The binder covers a stretch of strands and loops on its target, deoxyuridine 5'-triphosphate nucleotidohydrolase (dUTPase), where aromatic and aliphatic side chains lie among polar and charged ones. Every structure and binding outcome here is a computer prediction, not a measurement.

The target's sequence is: TWQHRAAPTTQKAVSPQKRCKSDAVDGHEDLKVLKFAKLTENATTPSRGSNRAAGFDLYSAYDCSIGPMDKALVKTDIQIAVPHGYYGRVGERDSSLGSPGVVDEDYRGNLGVVLFNFNKEPFEVKKGDRIAQLICERIYYPELQELQTLDETERGAGGFGSTGTN

The 90-residue starting minibinder is: DRRVIFVFFSNDPEEIERVMGYLAIARELLEASLDEEEADRLFFRMARELRRALRSRSPREAIISFFERALGPEAAAELEAHFEEFERAR

This design has no reliable modelled position on the target, and serves as the first running best.

## Position 2

What does changing the binder's Arg2 to Gln do? Predicted binding is essentially unchanged. The glutamine, in a loop near the N-terminus, finds no lasting partner on the target, and is not kept.

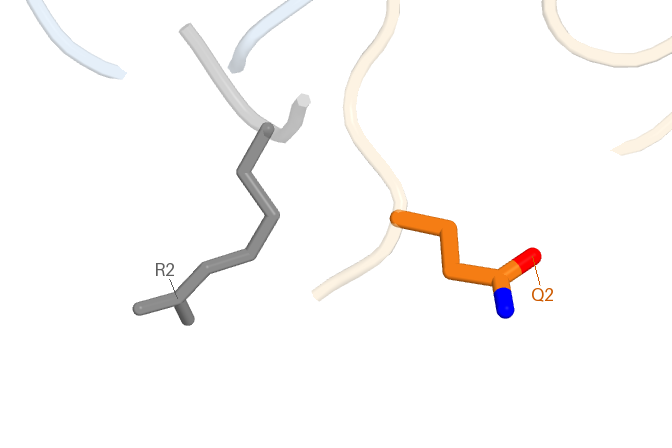
Arg2 to Gln, with no target residue near enough to draw; close-ups show old side chains in gray, new ones in orange and target residues in blue. Each close-up shows one of several predicted models, with close polar atoms joined by dashes; the discussion ignores those that don't recur across predictions.

## Positions 40 and 43

How about Asp40 to Val with Phe43 to Glu, both in helix 2? The mutant ranks about level with the start. Val40 makes no consistent contact and Glu43 only grazes the target's Met69, so neither goes forward.

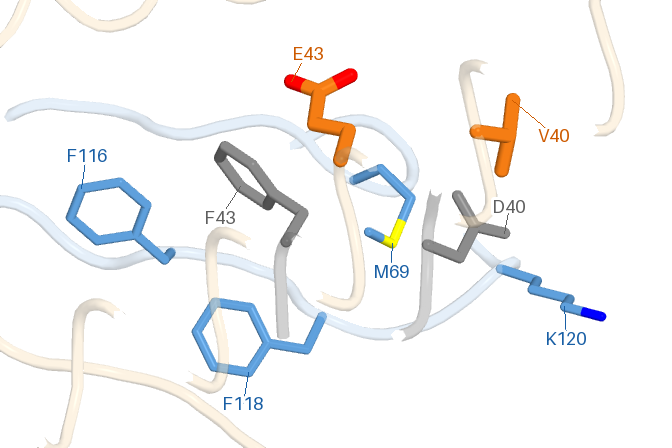
Asp40 to Val and Phe43 to Glu, with the target's Met69, Phe116, Phe118 and Lys120.

## Position 9

What if Phe9 to Gln makes a loop residue polar? No real change in affinity is expected. Neither version settles convincingly on the target, leaving no contacts to compare. Phe9 stays.

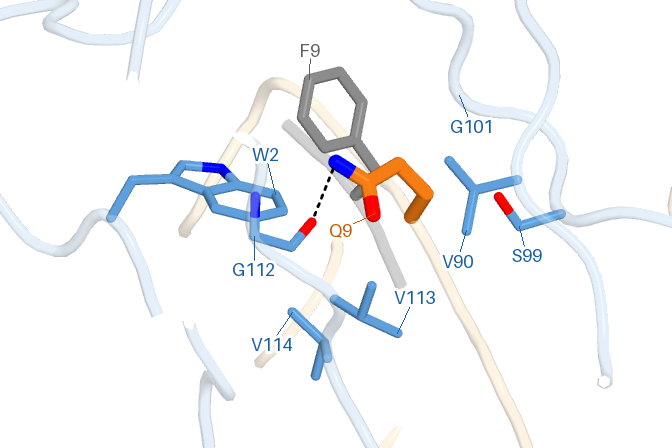
Phe9 to Gln, with target residues including Val90, Ser99, Gly101 and Val113.

## Position 51

Does Arg51 to Ser, in helix 2, matter? The ranking hardly moves. With or without this positive charge the binder's placement is uncertain, and the start remains the running best.

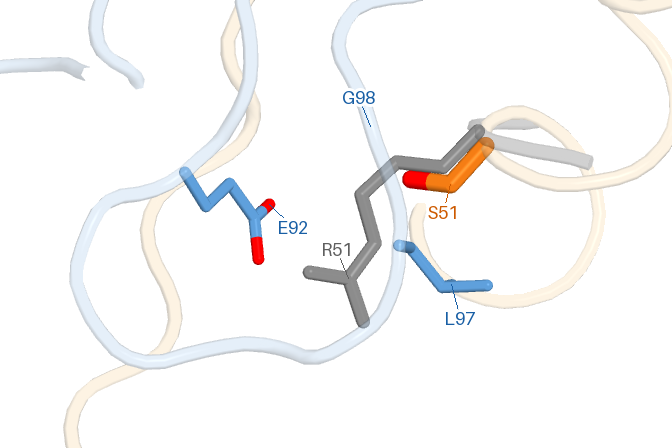
Arg51 to Ser, with the target's Glu92, Leu97 and Gly98.

## Positions 6 and 11

What follows from Phe6 to Leu together with Asn11 to Gln? The pair is predicted to improve binding, and a defined pose appears. Leu6, in the binder's first strand, lies against the target's Phe116 and Phe118 and forms a backbone hydrogen bond with Phe116, as paired strands do. Gln11, in the following loop, rests on the target's Asp104 and Tyr107, hydrogen bonding to Asp104 and its backbone.

Leucine suits an aromatic patch and an amide suits an acid, but the credit cannot be divided. This mutant becomes the running best.

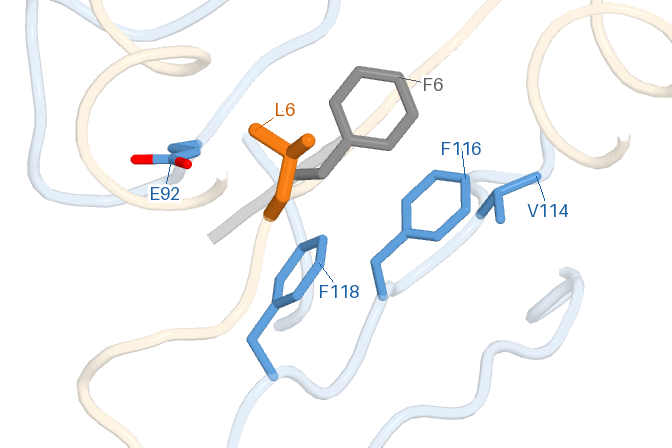
Phe6 to Leu, with the target's Glu92, Val114, Phe116 and Phe118.

## Positions 11 and 52

Where do Gln11 to Leu and Arg52 to Lys take us? This mutant ranks far worse, and the defined pose is lost. Leucine cannot make glutamine's side-chain hydrogen bonds and may sit poorly beside the target's Asp104. Arg52 had no stable target contact, but could matter to the binder's helix 2. Either mutation could be responsible, and both are dropped.

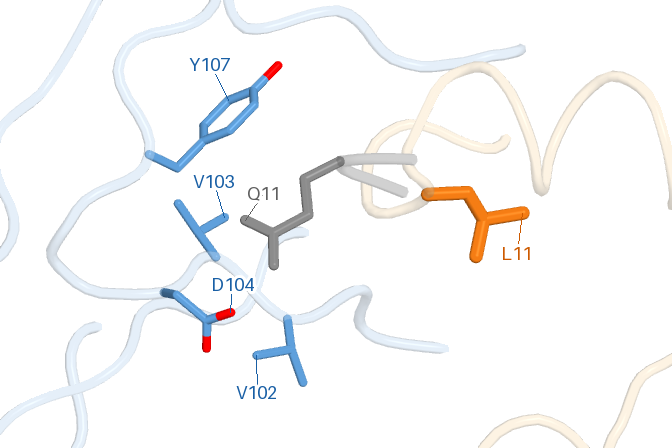
Gln11 to Leu, overlaid on the earlier pose, with the target's Val102, Val103, Asp104 and Tyr107.

## An acid at position 11

And Gln11 to Glu alone? Predicted affinity stays much the same. Glu11 still touches the target's Tyr107 and bonds to the Asp104 backbone, but places like charges together. Elsewhere, binder Glu36 gains a salt bridge to target Lys120 while some packing is lost, so the effects may cancel. Gln11 is retained.

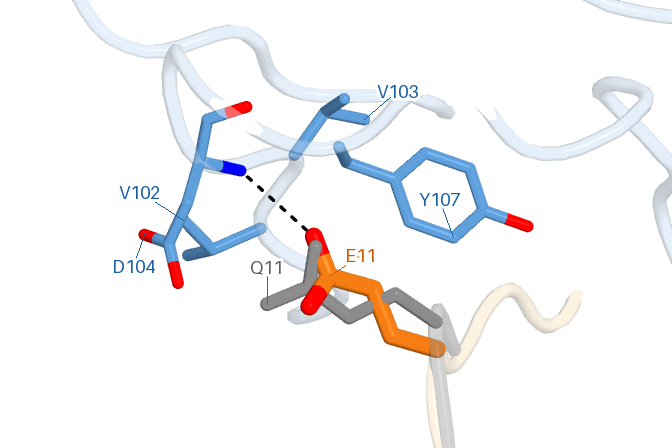
Gln11 to Glu, with the target's Val102, Val103, Asp104 and Tyr107.

## A shorter side chain at position 11

What of Gln11 to Thr? It is about as good a predicted binder as the running best, which stays in place. Thr11 packs against the target's Val103 and Tyr107 without bonding to Asp104, and binder Phe9 gains a backbone hydrogen bond to target Ser99. The Asp104 bonds therefore seem dispensable, and losing them is unlikely to explain the leucine mutant by itself.

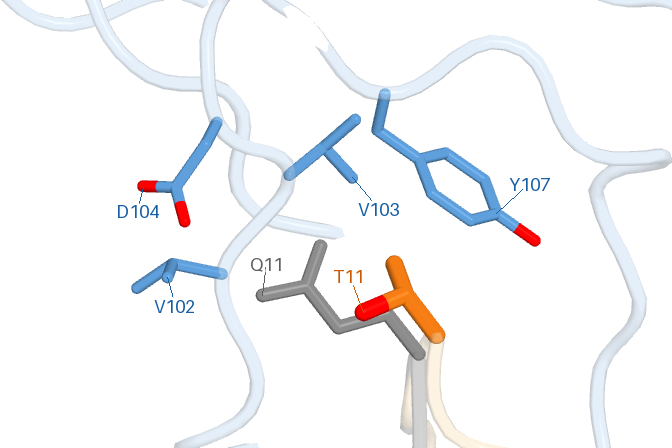
Gln11 to Thr, with the target's Val102, Val103, Asp104 and Tyr107.

## Position 6

How does Leu6 to Met compare? The two rank about equally. Methionine preserves both the backbone bond to the target's Phe116 and the packing on Phe116 and Phe118, suggesting that either flexible, nonpolar side chain fits. Leu6 stays.

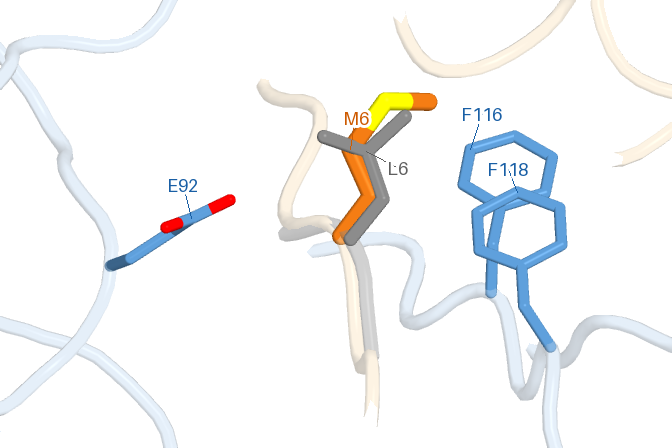
Leu6 to Met, with the target's Glu92, Phe116 and Phe118.

## Back to position 2

What does Arg2 to Thr do? It is expected to reduce affinity, and the pose becomes uncertain. Arg2 only brushed the target's Asn119, so the contacts do not explain the decline. The mutation is discarded.

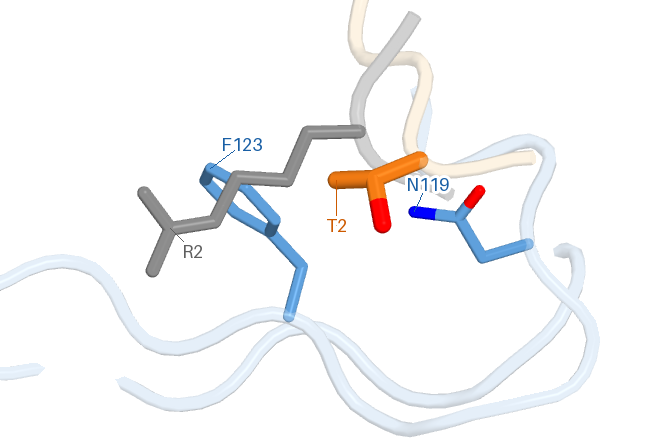
Arg2 to Thr, with the target's Asn119 and Phe123.

## Position 20

What happens with Met20 to Phe, in helix 1? The mutant is a far better predicted binder and becomes the running best. Methionine touched only the target's Lys71, whereas the ring also reaches Asp70, Phe116 and Phe118. It plausibly fills space beside the two aromatic residues, burying more nonpolar surface.

The pose shifts too. Binder Leu6 now meets target Leu97, and target Lys71 gains packing from Ile16 and a salt bridge from Glu17. Binder Gln11 loses its bonds to Asp104, again suggesting they are optional.

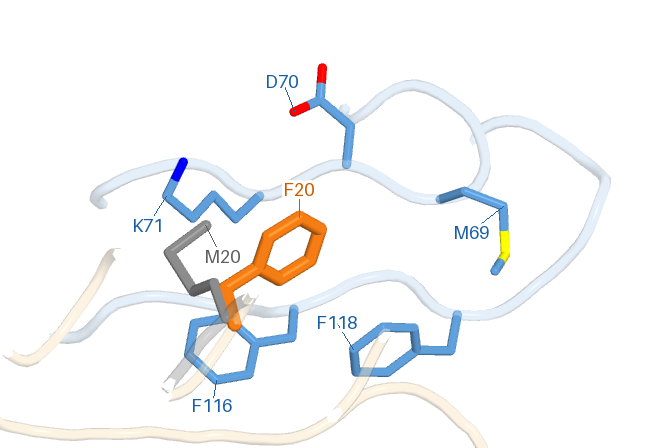
Met20 to Phe, the old binder overlaid on the new pose, with the target's Met69, Asp70, Lys71, Phe116 and Phe118.

## Positions 7 and 23

What do Val7 to Pro and Leu23 to Val bring? Together they are predicted to impair binding greatly. In the binder's strand, Val7 packed against the target's Ser95, Val113 and Leu115; proline touches Glu92 instead. In helix 1, the shorter Val23 keeps target Phe118 but loses Phe116. The pose moves, and despite some new contacts, binder Leu6 and Leu50 both leave target Leu97.

Proline lacks the backbone NH used in strand pairing, a plausible cause, though lost packing at position 23 may contribute. Neither is kept.

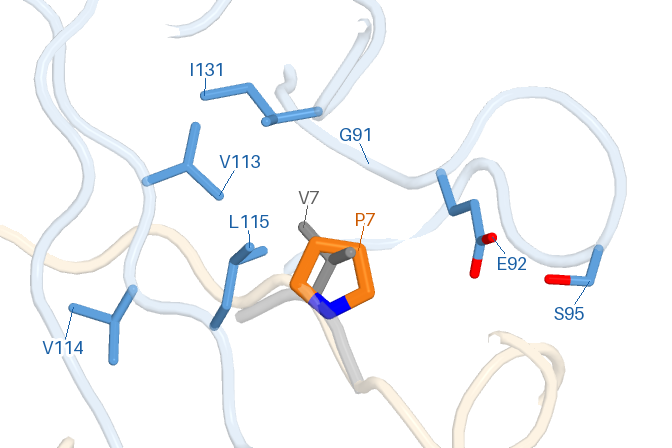
Val7 to Pro, with target residues including Glu92, Ser95, Val113 and Leu115.

## Position 19

Does Val19 to Asn, in helix 1, make a difference? Predicted binding holds roughly steady. Valine packed on the target's Phe116 and asparagine scarcely reaches it, so this contact is probably peripheral. Val19 remains.

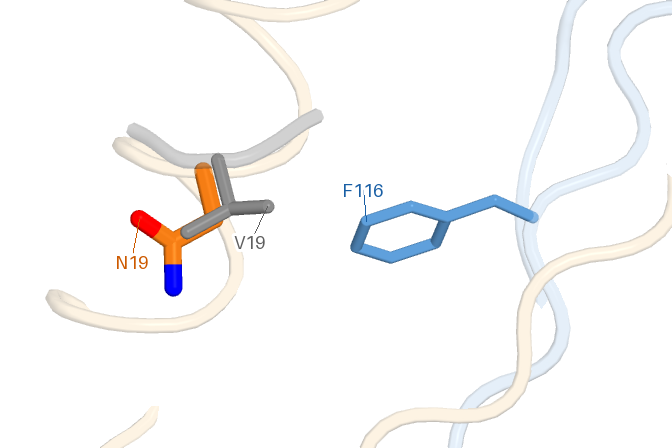
Val19 to Asn, with the target's Phe116.

## Position 4

How does Val4 to Leu fare, just before the binder's strand? It is expected to enhance affinity, and is carried forward. Both residues form a backbone hydrogen bond with the target's Phe118 and pack on Phe118 and Asn119. The longer leucine may fit more snugly, but the unchanged contacts cannot confirm that.

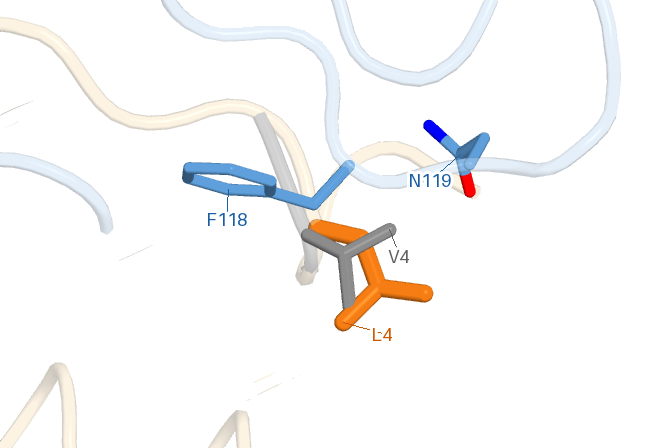
Val4 to Leu, with the target's Phe118 and Asn119.

## Positions 8 and 43

What comes of Phe8 to Gly with Phe43 to His? The mutant ranks much worse, adopts a different pose and is set aside. Phe8 packed on the target's Leu97 and Phe116 and paired its backbone with Val114; glycine bonds to the Ser99 backbone instead. His43 still contacts target Phe118, as Phe43 did. Removing a ring and loosening the strand at position 8 seems the likelier cause, though it was not tested alone.

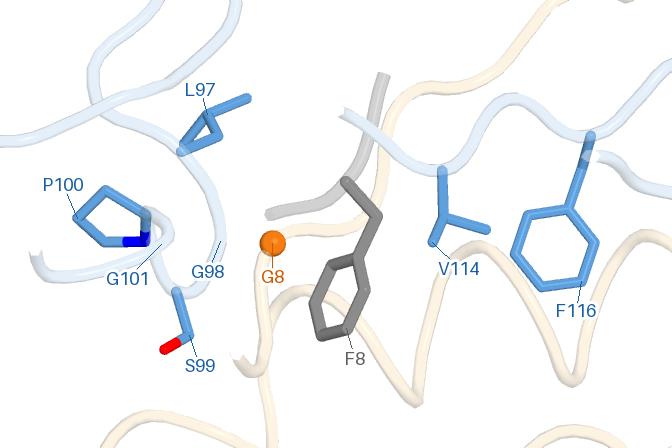
Phe8 to Gly, with target residues including Leu97, Ser99, Val114 and Phe116.

## What the target wants

The best design combines Val4 to Leu, Phe6 to Leu, Asn11 to Gln and Met20 to Phe. It ranks far better than the start, with a confidently predicted interface.

Its sequence is: DRRLILVFFSQDPEEIERVFGYLAIARELLEASLDEEEADRLFFRMARELRRALRSRSPREAIISFFERALGPEAAAELEAHFEEFERAR

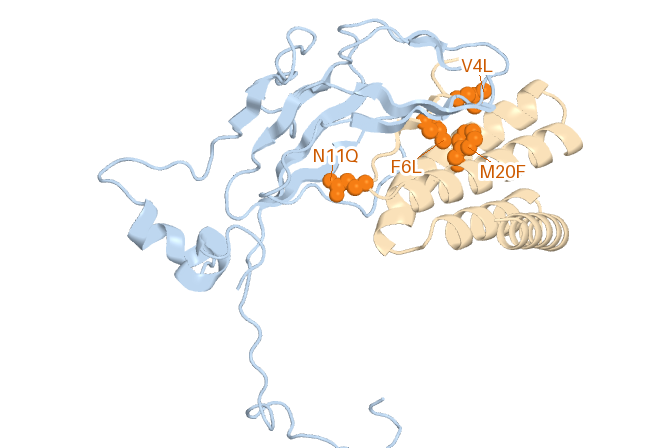
The final complex, with the target pale blue, the binder pale orange and the side chains that differ from the start as orange spheres.

The predictions favor a binder strand and its lead-in that pair backbones with the target: Leu4 with target Phe118, Leu6 with Phe116, Phe8 with Val114, and Val7 with Ser95 and Leu97. They also favor nonpolar cover for the target's Phe116, Phe118 and Leu97. On the binder, that means leucine at 4, leucine or methionine at 6 and, most clearly, phenylalanine at 20, supported by Phe8 and Leu23. Binder Glu17 and Glu36 add salt bridges to target Lys71 and Lys120, though neither was tested directly.

Binder position 11 tolerates glutamine, glutamate or threonine, and position 19 accepts asparagine. The predictions argue against threonine at 2 and, on evidence from paired mutations only, against proline at 7 with valine at 23, glycine at 8 with histidine at 43, and leucine at 11 with lysine at 52.